Biochemist: The target is a DUF6950 family protein from Sphingomonas, possibly just one domain of it: MTALGEFLRNAALDRSPWNCSTMPADWCMSLGFPDFAAQWRGIVDPAECEAAPAEAGGLAILWARGIADGLDEATAPFMPGDIGVISLYGFEGGGIYTGDKWALRRPRGVVCSQIPDSAIIAAWRPWAR

The starting binder is a nanobody, numbered sequentially along its chain: QVQLVESGGGSVQAGGSLRLSCAASGVIGRIERMGWFRQAPGKQREFVAAINWDDGRTYYADSVKGRFTITRDNAKNTMYLQMDSLKPEDTAVYYCNALIEEEEGIYYEYWGQGTQVTVSS

Computed backbone of the complex, before any changes:
Amino acid sequence: MTALGEFLRNAALDRSPWNCSTMPADWCMSLGFPDFAAQWRGIVDPAECEAAPAEAGGLAILWARGIADGLDEATAPFMPGDIGVISLYGFEGGGIYTGDKWALRRPRGVVCSQIPDSAIIAAWRPWAR
Amino acid sequence: QVQLVESGGGSVQAGGSLRLSCAASGVIGRIERMGWFRQAPGKQREFVAAINWDDGRTYYADSVKGRFTITRDNAKNTMYLQMDSLKPEDTAVYYCNALIEEEEGIYYEYWGQGTQVTVSS
């Protein structure tokens, strides 16, 4: 079982408050990086969750601000452990690339979905430095 | 080895009806939700309808509300899409989609290969 696989299994059972940035941020922290979502990780009220990305100009811009220079940017082809912002079917969400699918946090657990590269509007690679 | 197999596509005149089926085989986990998406030539794939497997709650795109009805047969792991009052704008390849829990709290999304629906004016 890979480190990413173990992380996702634990995340799927975690009952802590969450938003669409918290799981990817926790993944980066598990690799030794600062919490890029520190300024908004506490926003778990549905109404407030929509406001923070909108005020920033979108989820990708919000992440870019929190990450600043702390992670290298990534583009396709993605590698397992990359984090990214997905825009598809009118939804935005944060995810982690598993090597085949993207894992996203949902109310009932973790969803792994095949996502076309074109729907990944921003991505970063939290390699151990 | 989950496989989703669509059937029931074909050609009809405007105002006609078709019934699509999607059977899920190889399901080891629990089906959370199944649904239909469609893609017309030169357009992006779009949501049509979905049904929650446990409680049977349904969801529809505005463009099909009142004309399409999604149902399920839990015993056969099969869902159906009854398409009435069909319009030329409904012409597309229709894809079956399923969300299946394979490990506690981990859900996987699966797609069928699609079935063609053509509505002539």

How does it sit?

Structural biologist: All structures and outcomes here are computed, and none comes from an assay. The binder's CDR3 runs along a target strand, with Gly105, Tyr107 and Glu109 making backbone hydrogen bonds to target Val110 and Cys112. Binder residues 103, 104 and 106 meet a target helix bearing Arg9, Ala12 and Leu13, while Glu32 in CDR1 pairs with target Arg108. This design is our reference until a mutant beats it.

Biochemist: What about aspartate in place of the binder's Glu32, serine in place of Gly105 and tryptophan in place of Tyr107?

Structural biologist: Predicted affinity is essentially unchanged, so the reference stays. Ser105 adds contact with target Ala12 and Trp107 reaches target Arg106, but the shorter Asp32 loses the salt bridge to Arg108. Gains and losses may cancel.

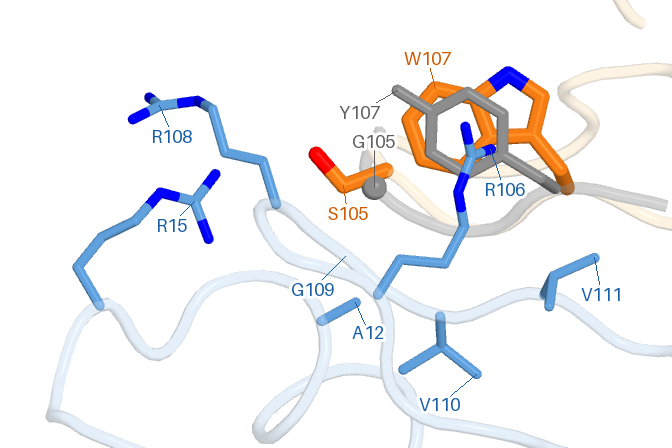
Tryptophan at 107 and serine at 105 near target Ala12, Arg106 and Arg108, with old side chains gray, new ones orange and target residues blue. In every panel, a dashed line is a polar contact in that particular model; the text follows the consensus of the predictions, so the two can differ.

Biochemist: And tryptophan in place of Glu104, valine in place of Gly105 and isoleucine in place of Tyr108?

Structural biologist: The modelled interaction gets weaker. Glu104 touches target Leu13 in the reference, and Tyr108 lies against target Lys101 and Cys112. The mutant has no reliable placement, so contacts cannot identify the cause.

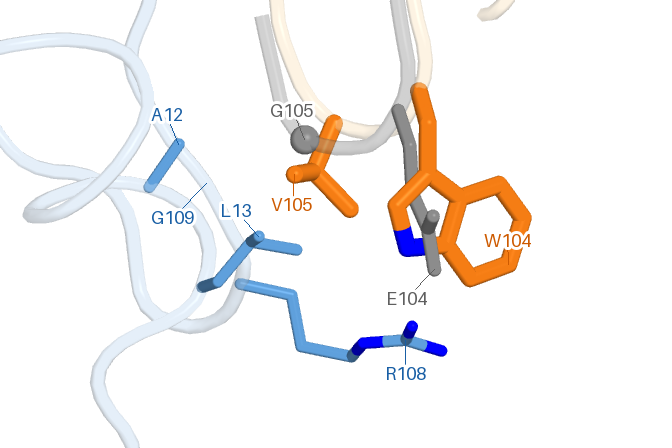
Valine at 105 and tryptophan at 104 beside target Ala12 and Leu13.

Biochemist: In CDR1, glutamate in place of Arg30 and aspartate in place of Glu32?

Structural biologist: That is expected to help, and it becomes the reference. Arg30 has no steady partner, whereas Glu30 pairs with target Arg108, and Asp32 now bridges to target Arg106. Extra negative charge plausibly suits these arginines, although binder Arg33 also comes near Arg106.

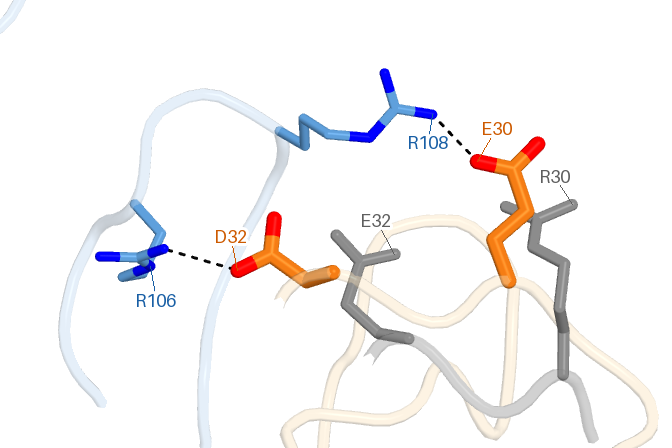
Glutamate at 30 and aspartate at 32 with target Arg106 and Arg108.

Biochemist: Leucine in place of Gly105, with glycine in place of Tyr107?

Structural biologist: Predicted affinity decreases sharply, and no dependable pose emerges. Both positions pair with the target strand in the reference. Glycine removes the ring lying on target Arg108 and Val111 and may loosen the backbone, but leucine could contribute too.

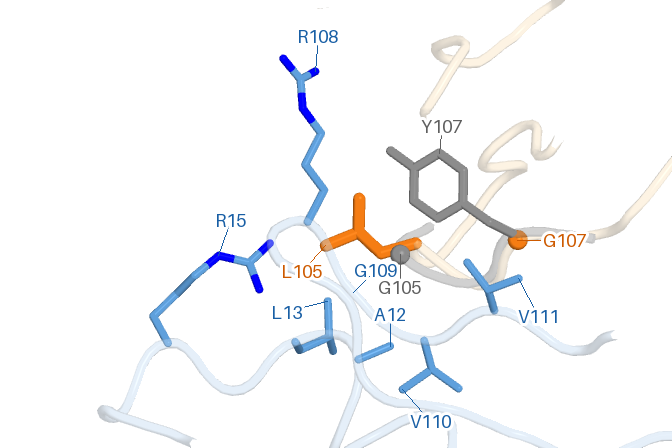
Leucine at 105 and glycine at 107 near target Ala12, Arg108 and Val111.

Biochemist: How about glutamate in place of Asp32, valine in place of Gly105 and aspartate in place of Tyr107?

Structural biologist: Expect that to hurt badly. The model cannot settle on a pose. Aspartate might attract target Arg108, but it offers little to cover nonpolar Val111, and the other changes cloud the cause.

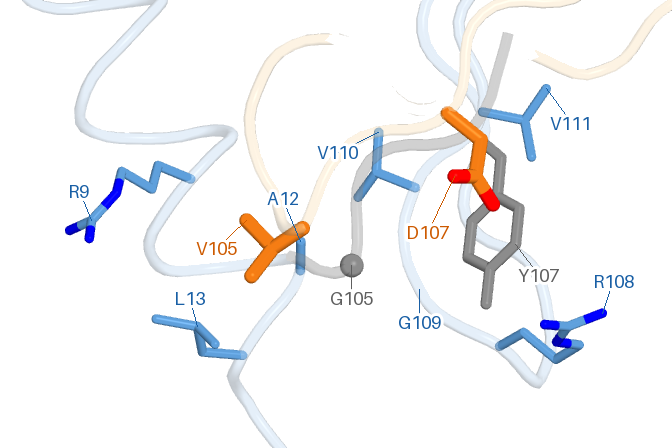
Aspartate at 107 and valine at 105 near target Ala12, Arg108 and Val111.

Biochemist: Proline in place of Asp32 and isoleucine in place of Gly105?

Structural biologist: The modelled interaction gets much weaker, again without a trustworthy pose. Proline removes the charge that pairs with target Arg106. Branched, hydrophobic side chains may also fit poorly at 105, though none is tested alone.

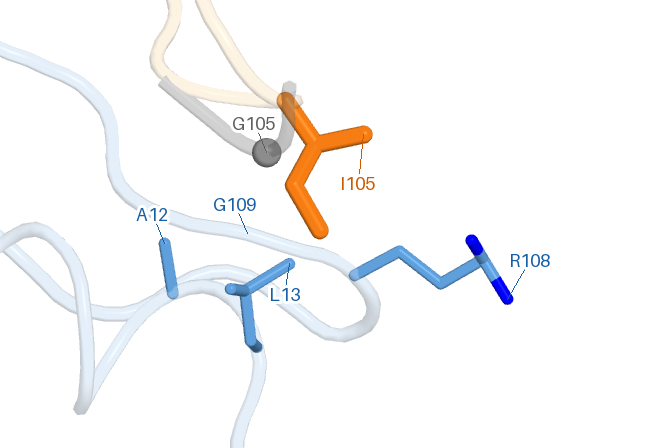
Isoleucine at 105 near target Ala12, Leu13 and Arg108.

Biochemist: Proline in place of Glu104 and lysine in place of Gly105?

Structural biologist: Predicted affinity increases, making this the reference. Pro104 only grazes the target helix, but Lys105 rests on Ala12 and Leu13 while keeping its backbone bond to Val110. Its flexible, unbranched chain may fit where branched ones struggle, though proline could share the credit. Target Arg108 now pairs with binder Asp32 instead of Glu30, touches Leu99 and lies near the like-charged Arg33.

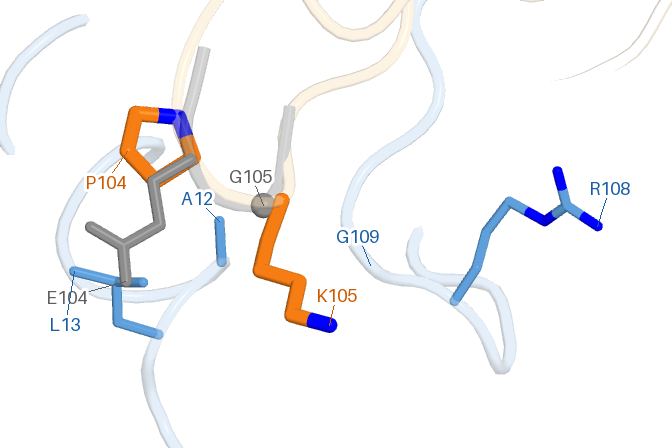
Proline at 104 and lysine at 105 beside target Ala12 and Leu13.

Biochemist: Asparagine in place of Tyr107 and threonine in place of Tyr108?

Structural biologist: A large decrease in predicted affinity follows. Asn107 keeps its backbone bonds but leaves target Arg108 and Val111, while Thr108 keeps target Lys101 but loses Cys112. Strand pairing apparently needs support from side-chain packing.

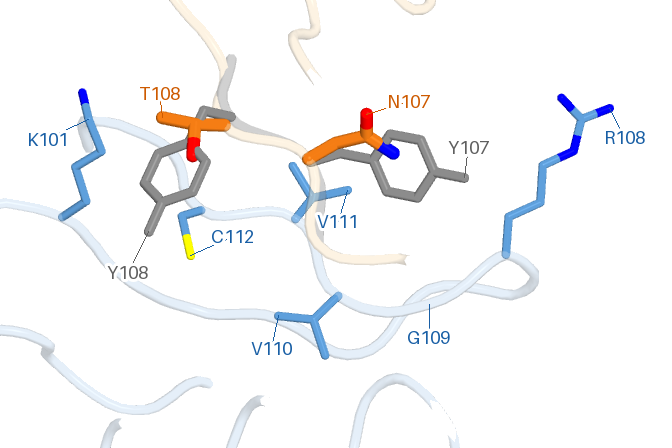
Asparagine at 107 and threonine at 108 near target Lys101, Arg108, Val111 and Cys112.

Biochemist: What of aspartate in place of Glu103 and proline in place of Ile106?

Structural biologist: They are expected to hurt severely, leaving the pose uncertain. Both original residues lie against target Arg9, and Ile106 also meets Ala12. Aspartate has less reach, and proline may distort the pairing segment.

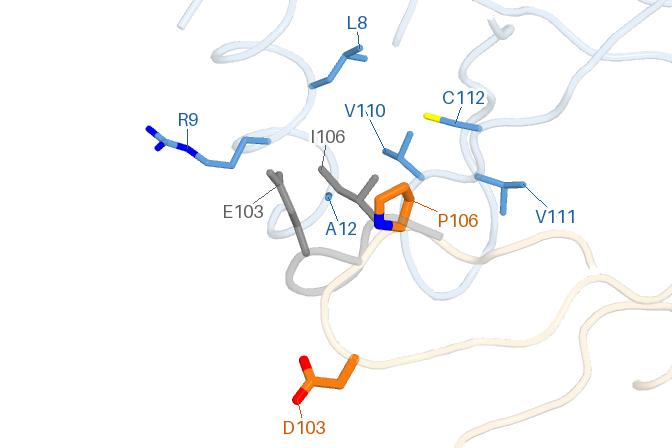
Proline at 106 and aspartate at 103 near target Leu8, Arg9 and Ala12.

Biochemist: Proline in place of Asp32, phenylalanine in place of Leu99 and alanine in place of Pro104?

Structural biologist: The modelled interaction becomes far weaker. Pro32 touches target Arg108 without a salt bridge, though binder Glu30 and Asp54 supply new ones. Residue 99 moves from Arg108 to Val111, and 104 still only skims the helix. These contacts do not explain so large a drop.

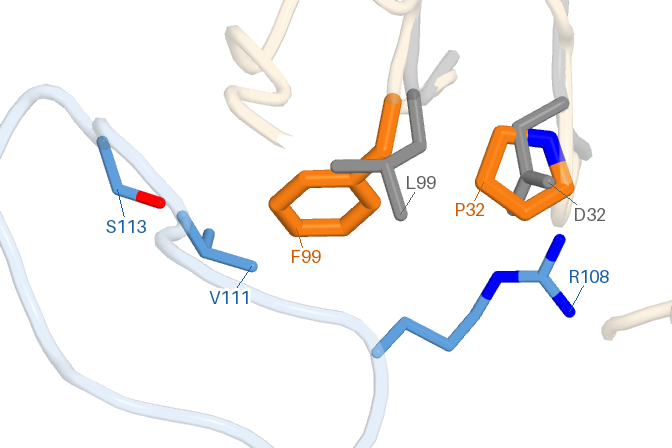
Phenylalanine at 99 and proline at 32 near target Arg108 and Val111.

Biochemist: Asparagine in place of Leu99, threonine in place of Ile106 and aspartate in place of Tyr108?

Structural biologist: Predicted affinity decreases. The pose shifts, with Asn99 hydrogen bonding to target Ser113 and Asp108 pairing with target Lys101. However, Asp108 leaves Cys112, and Thr106 loses Arg9 and hardly reaches Ala12. The new polar contacts seem not to repay the lost packing.

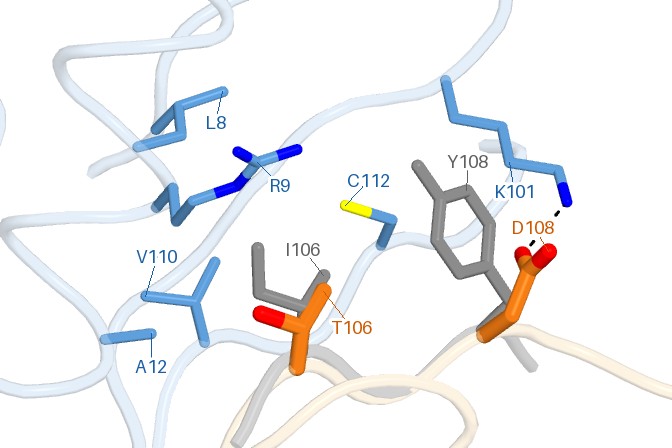
Threonine at 106 and aspartate at 108 near target Arg9, Ala12, Lys101 and Cys112.

Biochemist: Leucine in place of Ile106 and phenylalanine in place of Tyr107?

Structural biologist: That pair is expected to hurt. Phe107 keeps tyrosine's contacts, but Leu106 trades target Arg9 and Ala12 for Val110, and binder Glu109 loses its hydrogen bond to Ser113. Isoleucine's shape may matter here.

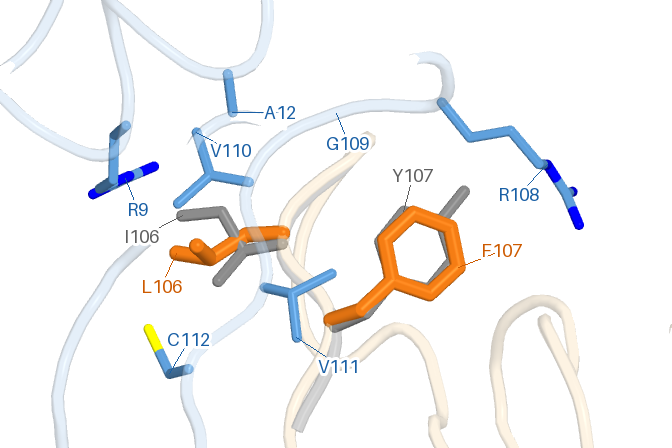
Leucine at 106 and phenylalanine at 107 near target Arg9, Ala12, Val110 and Val111.

Biochemist: Isoleucine in place of Glu103, aspartate in place of Tyr107 and isoleucine in place of Glu109?

Structural biologist: Predicted affinity decreases steeply, with no credible pose. The ring at 107 goes, along with the acid near target Arg9 and the side-chain hydrogen bond to target Ser113. Their effects cannot be separated.

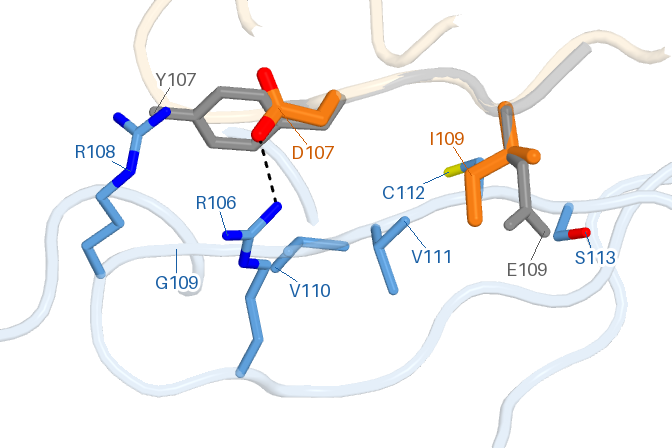
Aspartate at 107 and isoleucine at 109 near target Arg108, Val111 and Ser113.

Biochemist: Threonine in place of Glu30, methionine in place of Leu99 and phenylalanine in place of Tyr107?

Structural biologist: The modelled interaction gets stronger, and this becomes the reference. Neither residue at 30 has a steady partner. Met99 moves from target Arg108 to Val111, while Phe107 leaves Val111 but keeps Arg108 and its backbone bonds. Binder Ile106 gains target Leu8 and Val110, and framework Gln44 meets target Tyr89. Better overall packing may explain it, with no single change isolated.

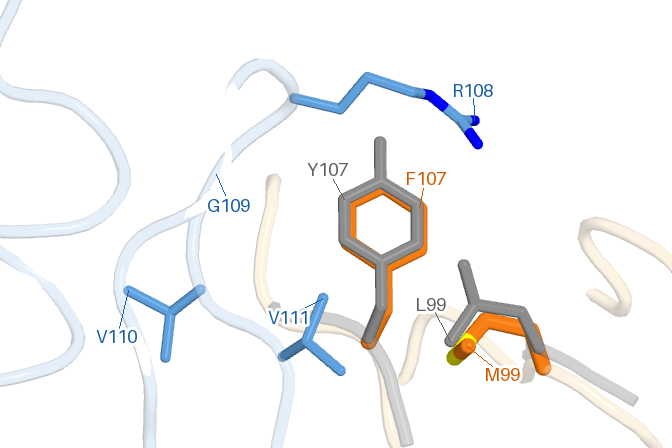
Phenylalanine at 107 and methionine at 99 near target Arg108 and Val111.

Biochemist: In CDR2, methionine in place of Asn52 and glutamate in place of Asp54?

Structural biologist: Predicted affinity holds about level, and the reference stands. Neither position contacts the target steadily, before or after.

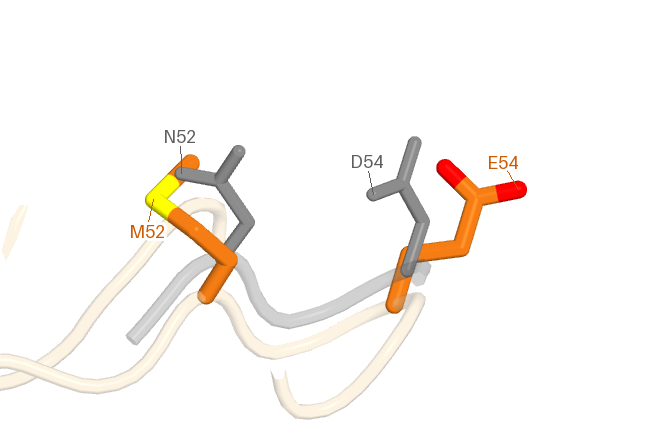
Methionine at 52 and glutamate at 54, with no target residue close enough to draw.

Biochemist: Which design is best overall?

Structural biologist: The one carrying Thr30, Asp32, Met99, Pro104, Lys105 and Phe107. Its predicted binding is far stronger than the starting design's, with moderate confidence in the interface.

Its sequence is: QVQLVESGGGSVQAGGSLRLSCAASGVIGTIDRMGWFRQAPGKQREFVAAINWDDGRTYYADSVKGRFTITRDNAKNTMYLQMDSLKPEDTAVYYCNAMIEEEPKIFYEYWGQGTQVTVSS

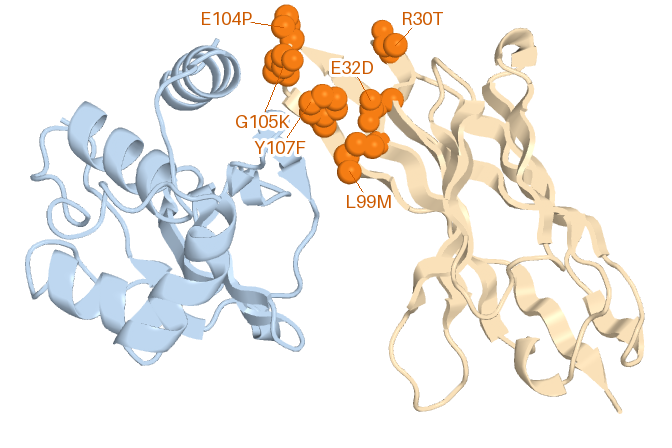
The final complex, with the target pale blue, the binder pale orange and side chains that differ from the start as orange spheres.

Biochemist: So what does this target want?

Structural biologist: The predictions favor backbone pairing from binder positions 105, 107 and 109 to target Val110 and Cys112, supported by packing. That means lysine at 105 and isoleucine at 106 against the helix, aromatic rings at 107 and 108, and methionine at 99 on Val111. Acids at 32, 103 and 109 suit target Arg108, Arg9 and Ser113, respectively. They disfavor mutants with small or polar replacements at 106 to 108, leucine at 106, branched hydrophobic residues at 105, or proline at 32 or 106. Since every mutant combines changes, each preference remains an inference.